# A minibinder against a DUF1492 domain-containing protein

A histidine on one of the target's helices sits beside a tyrosine and a lysine, giving this site a corner where aromatic rings and positive charge meet. Nearby, another helix presents a row of leucines. The target was a DUF1492 domain-containing protein from Erysipelotrichales, and the starting design was a 68-residue minibinder.

Target sequence: MRYNKIDRNLSVLKVNLILERFRNLILSQDYLLKNKLHTNTGIIKFSDNKNNDYEKQLINKIVASDQEIKLIKDVLIAVDKLPYKQRYIITEIYIRNKDIEKLKKQINGFTKCYHDALFSLAVNLDIVEYIE

Starting design: MSIERLIKFLVENFGVLKSSVKFRRERDDDGDLYVEIEFANGSIVVLYFDDDDDVDEFAEALEEVRNA

Every structure and outcome described here came from a model's prediction of the interface, and none was measured in a laboratory.

The binder's first helix lay against target L10, L13 and L17. Its third strand made backbone hydrogen bonds to target N9, Y114 and H115, while acidic residues on and between the first two strands reached target K104 and K112. Below, residues belong to the binder unless marked as the target's. Each variant was built from the running best and compared with it, and its substitutions were carried forward only if it came out ahead.

## The sheet and its neighbouring helix

The first variant combined N13R, I44A and Y48F, and predicted binding was much weaker. R13 still touched target L17, and F48 kept the tyrosine's contacts with target N9, K112 and H115. A44 held its backbone hydrogen bond to target Y114 but no longer reached target I100. Together with nonpolar contacts lost at F14, V46 and L47, this suggested a more loosely packed interface.

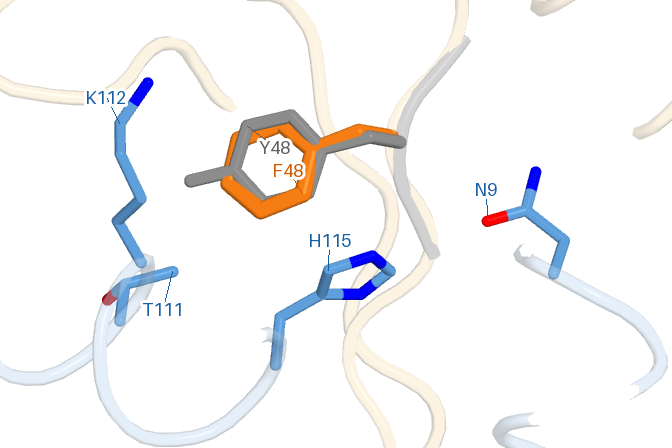
Y48F beside target N9, T111, K112 and H115, with the old side chain gray, the new one orange and target residues blue. Each close-up shows one of several predicted models, with close polar atoms joined by dashes; the description keeps to bonds found in a majority of the models.

With L10M, R24S and Y34V, predicted affinity was lower. M10 still met target L13, and S24 removed a positive charge from beside target K104. The short V34, however, only grazed target T111, and D28, D30 and D32 lost their salt bridges to target K112. The ring at position 34 may have helped to seat that acidic region.

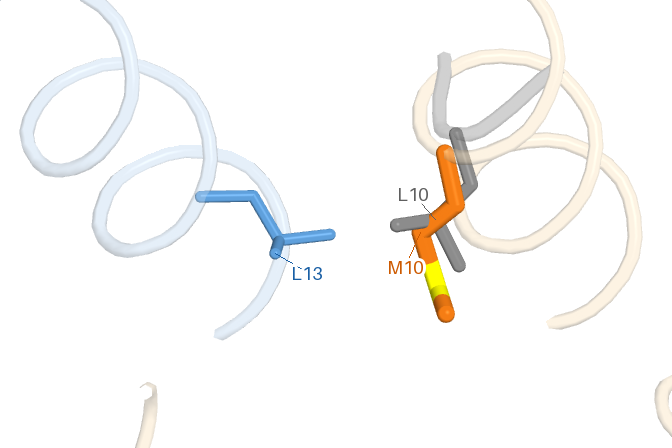
L10M beside target L13.

R5Y, D30S and I44R together came out behind in the prediction. Y5 gave up the arginine's salt bridges to target D7 and E129, and S30 let go of target K112. R44 still lay against target I100 and paired with target E101, but it also brought positive charge close to target K104, which may have offset the gain.

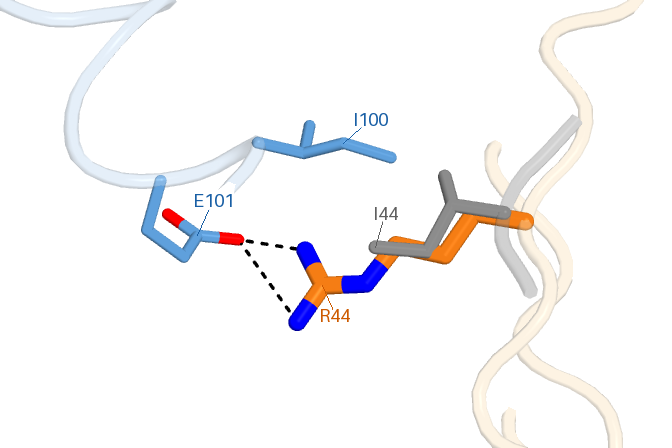
I44R beside target I100 and E101.

The pair S2R and E36D left predicted binding about the same. R2 exchanged a hydrogen bond to target D7 for contact with target I131. D36, though shorter than glutamate, kept both the salt bridge to target K104 and the unfavorable proximity to target E101, so the local charge balance changed little.

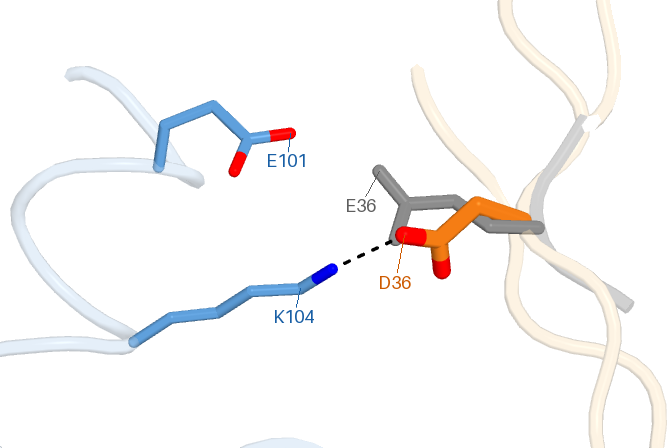
E36D beside target E101 and K104.

Predicted affinity was far lower for L10Y, V46A and L47A. The larger Y10 lay against target L17 instead of target L13. A46 kept its backbone hydrogen bond but lost the valine's packing against target T111, Y114 and H115, and A47 no longer reached target V12. Backbone bonding apparently could not make up for the missing side-chain contact.

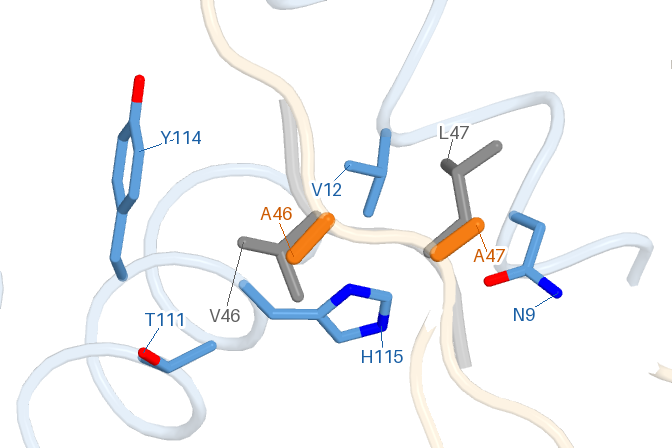
V46A and L47A beside target N9, V12, T111, Y114 and H115.

## The first helix and the charged margins

A variant carrying R5L and F9Y had weaker predicted binding. L5 lost the salt bridges to target D7 and E129 and the hydrogen bond to the backbone of target Y130, and it hardly reached target L10. Y9 touched the same residues as phenylalanine, target L10, L13, K14 and L17, although its hydroxyl may have suited that largely nonpolar surface poorly.

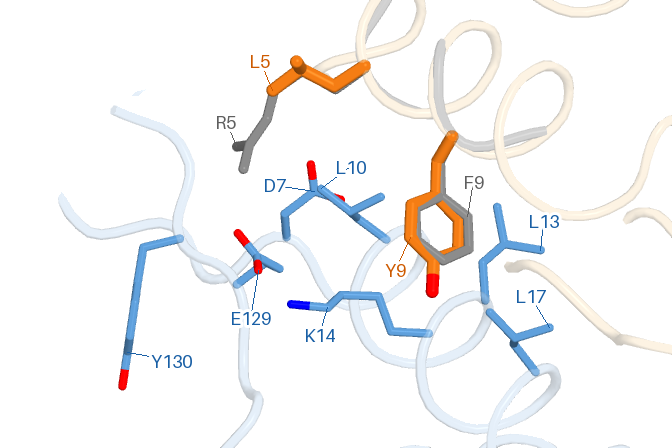
F9Y and R5L beside target D7, L10, L13, K14, L17, E129 and Y130.

D29E with F49W made no clear difference to predicted affinity. Both positions were peripheral in this design: E29 only brushed target N108 and G109, and W49 had as little contact with target N9 as the phenylalanine had. The added bulk found almost nothing to engage.

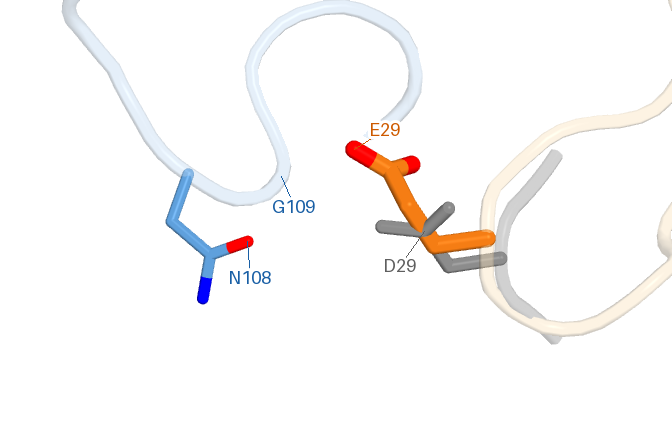
D29E beside target N108 and G109.

When R5L was paired with L6M, the variant came out level in the prediction. The arginine's polar contacts again disappeared, but L5 now rested on target L10, and M6 added target L13 to its contacts with target N9 and L10. Either this packing compensated, or F9Y had contributed to the earlier loss. In both cases, the salt bridges of R5 appeared replaceable.

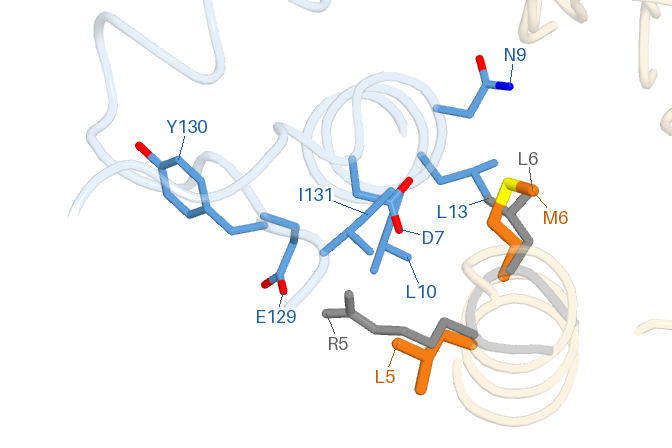
R5L and L6M beside target D7, N9, L10, L13, E129, Y130 and I131.

Predicted binding was also little changed by R5Q, E36F and L47R, although the binder shifted on the target. Q5 made no lasting contact, R47 retained only target N9, and L6 left target N9 and L10. Meanwhile F36 spread across target I100, K104, T111 and Y114, and E26 took over the salt bridge to target K104. Gains on the sheet may have balanced losses along the helix.

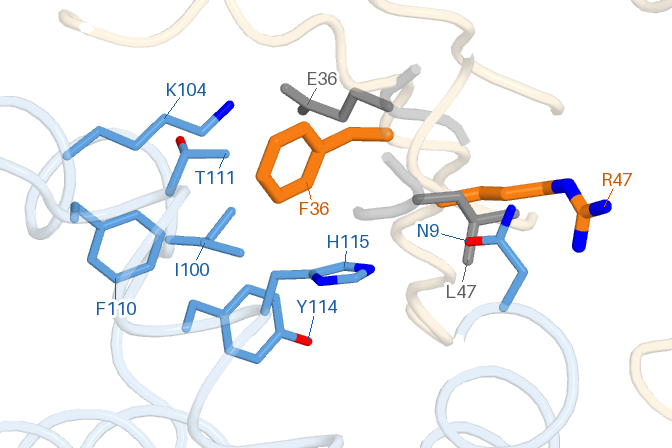
E36F and L47R beside target N9, I100, K104, F110, T111, Y114 and H115.

## The strands and the helix face

Y34F and S43N came out ahead in the prediction, and this variant became the running best. F34 rested on target T111 as the tyrosine had. N43 kept a hydrogen bond to target N16 and stayed against target E20, though without the serine's hydrogen bond to it. The contacts did not explain the gain, and neither substitution could be credited alone.

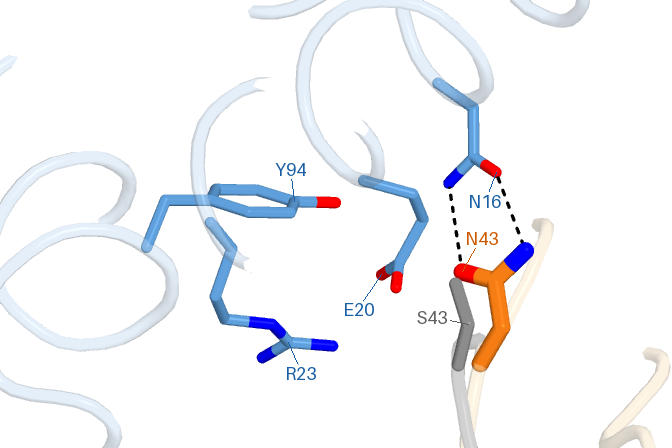
S43N beside target N16, E20, R23 and Y94.

On this new background, L6F, V45I and F49L made predicted binding much weaker. F6 added contact with target L13, I45 kept target L13 and N16, and L49 remained at the fringe of target N9. Elsewhere, R5 lost its salt bridge to target D7 and I44 its backbone bond to target N16. These changes seemed modest for so large a loss, and altered packing within the binder was one possible cause.

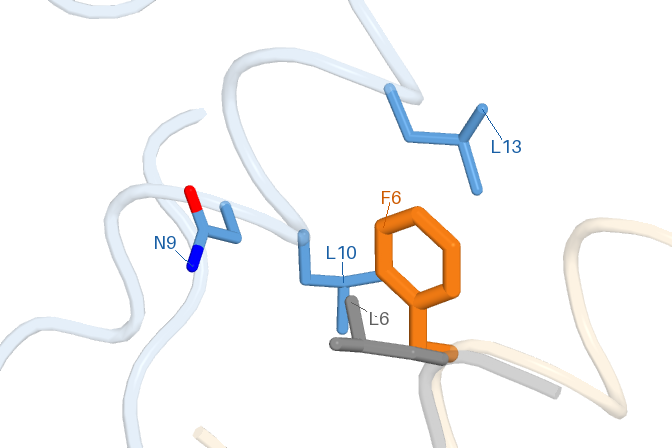
L6F beside target N9, L10 and L13.

Predicted affinity was higher with L6Y, R24W and D28Y, and all three joined the running best. Y6 covered target N9, L10 and L13 and also reached target D7, forming a hydrogen bond that neither leucine nor phenylalanine side chains can make. W24 and Y28 had no persistent target contact, so a repulsion near target K104 and a salt bridge to target K112 both disappeared. D29 settled against target G109, while R25 and R27 came near target K104. Y6 was a plausible contributor, but rearrangement of the first strand may also have mattered.

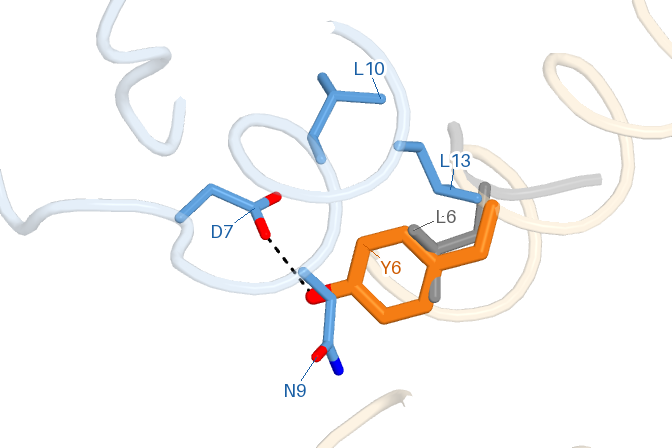
L6Y beside target D7, N9, L10 and L13.

The combination of D29Q and I44K fell far behind in the prediction. By now D29 lay against target G109, T111 and K112 and hydrogen-bonded to the backbone of the latter two, an arrangement well suited to a short carboxylate. Q29 kept none of this. K44 gained a salt bridge to target E101 but lost both packing and backbone bonding with target Y114. As with arginine at this position, the new charge pair did not rescue the variant.

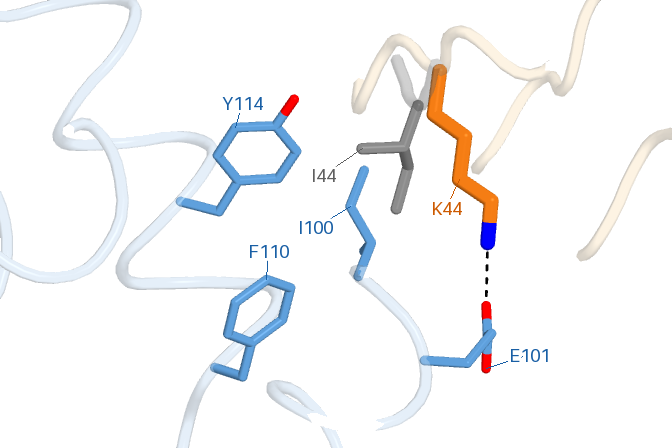
I44K beside target I100, E101, F110 and Y114.

For E38D, V45I and Y48W, predicted affinity was essentially unchanged. D38 gained a salt bridge to target K104 while remaining near target E101. I45 stayed on target L13, and W48 preserved the backbone bond to target N9 and the packing against target H115. V45I was thus tolerated here, which made it a less likely sole cause of the earlier loss alongside L6F and F49L.

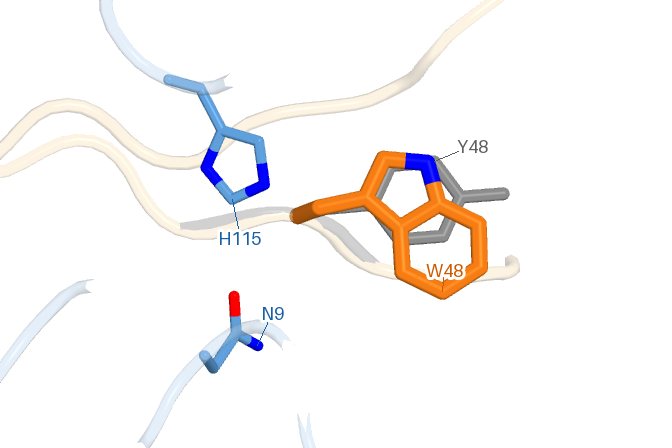
Y48W beside target N9 and H115.

R25K, D32G and L47I gave weaker predicted binding. K25 no longer sat near target K104, but G32 surrendered the salt bridge to target K112, and I47 kept target N9 while losing target L13. L10 also left target L13, and D29 lost part of its hold on target G109 and T111. The cost may have been shared between the acidic region and the leucine surface.

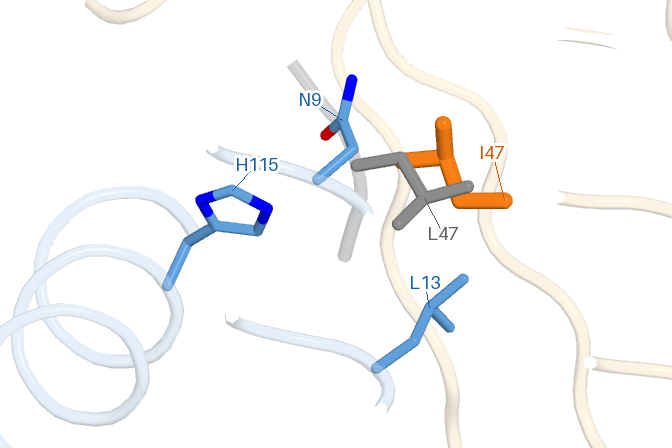
L47I beside target N9, L13 and H115.

## The loop after the helix and the adjoining strands

With L10F, F14M and F23W, predicted affinity was much lower. F10 still touched target L13, and position 23 went from marginal contact with target E101 to no stable contact. The clearest change was at M14, which abandoned the phenylalanine's packing against target L13, N16 and L17. I44 also lost contacts with target N16 and Y114, suggesting that the disturbance had spread to the third strand.

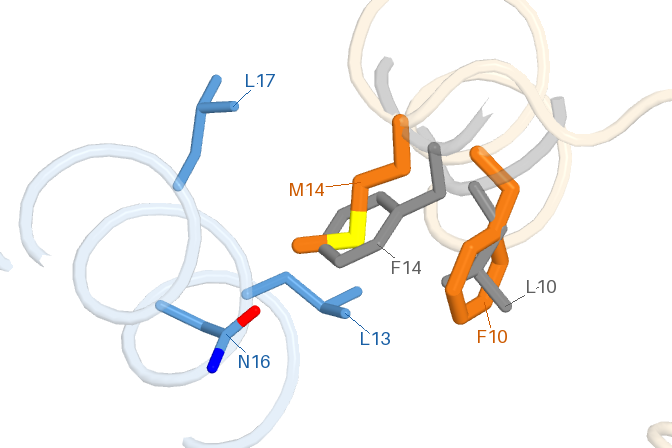
F14M and L10F beside target L13, N16 and L17.

F34Y together with V45M came out well behind in the prediction. Both residues gained contacts: Y34 added a hydrogen bond to target K112 while staying against target T111, K112 and H115, and M45 reached target N16 as well as target L13. D29, however, left target G109 as contacts along the first strand rearranged. The local contacts did not account for the size of the loss, though the larger side chains may have crowded the interface.

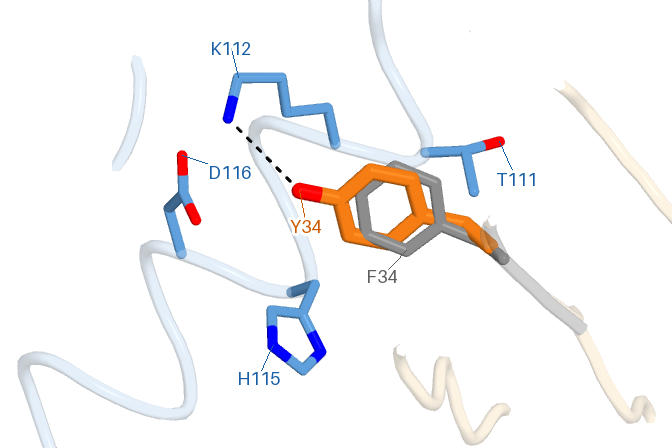
F34Y beside target T111, K112, H115 and D116.

Predicted binding was far weaker for F14R and E38Q, and the model could not place this binder with confidence, so its contacts could not be read. F14 had covered target L13, N16 and L17, whereas E38 had merely sat near the like-charged target E101. Putting a charge in place of that ring seemed the likelier cause, in keeping with the variant containing F14M.

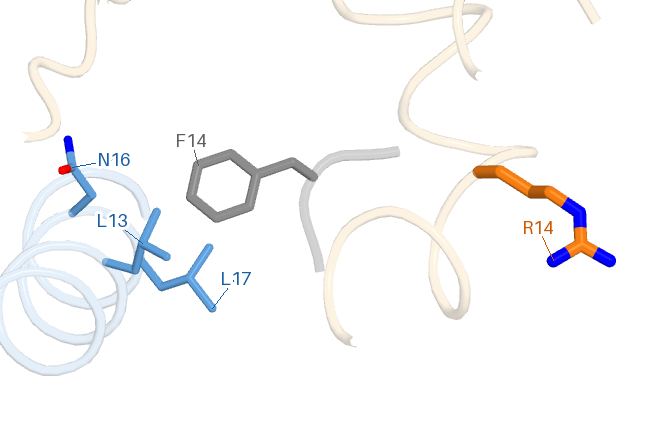
F14R, laid onto the earlier design's pose, beside target L13, N16 and L17.

Y6L and V46P likewise gave much lower predicted affinity. L6 retained target N9 and L10 but lost target D7 and L13. P46 kept the valine's contacts with target T111, Y114 and H115, including the backbone bond. Proline lacks an amide hydrogen and fits poorly in most strands, so strain there may have added to the cost of removing the tyrosine.

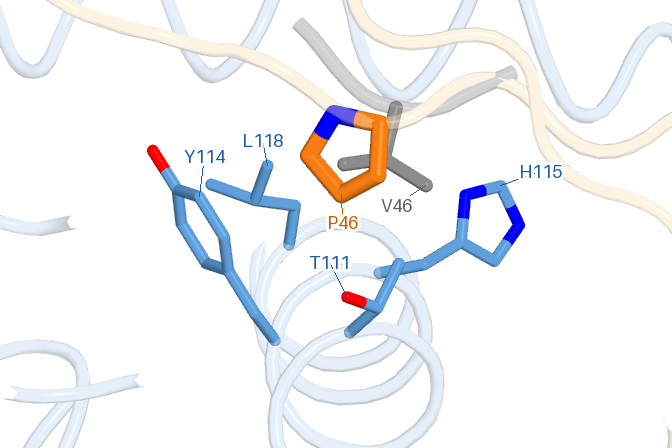
V46P beside target T111, Y114, H115 and L118.

## The interface as a whole

The best design carried L6Y, R24W, D28Y, Y34F and S43N. Its predicted binding was stronger than that of the starting design, and its interface was modelled with confidence.

Final design: MSIERYIKFLVENFGVLKSSVKFWRERYDDGDLFVEIEFANGNIVVLYFDDDDDVDEFAEALEEVRNA

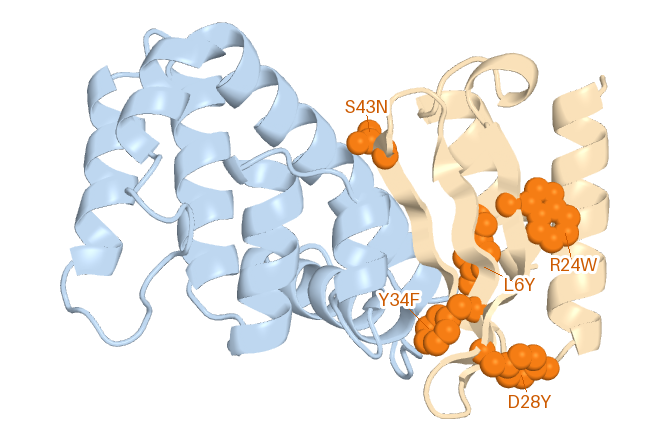
The final complex, with the target pale blue, the binder pale orange and side chains that differ from the start as orange spheres.

Because substitutions were always tested in groups, the preferences at individual positions remained inferences. On the target's leucine-rich helix, the predictions favored phenylalanines at binder positions 9 and 14, leucine at 10, and a tyrosine at 6 that could both cover nonpolar surface and hydrogen-bond to target D7.

Along the third strand, they favored backbone hydrogen bonds supported by nonpolar side chains: isoleucine at 44 against target I100 and Y114, valine or isoleucine at 45 against target L13, valine at 46 against target T111, Y114 and H115, and tyrosine or tryptophan at 48 against target H115. Beside these, the best design placed phenylalanine at 34, aspartates at 29 and 32 around target T111 and K112, and asparagine at 43 near target E20 and R23. Positions 2, 5 and 36 accepted alternatives in some combinations.

The predictions argued against alanine or a positive charge at 44, alanine or proline at 46, aromatic rings at 10, and loss of the ring at 14 or 34. An extra salt bridge or hydrogen bond was no guarantee of higher predicted affinity, particularly when the surrounding packing was disturbed.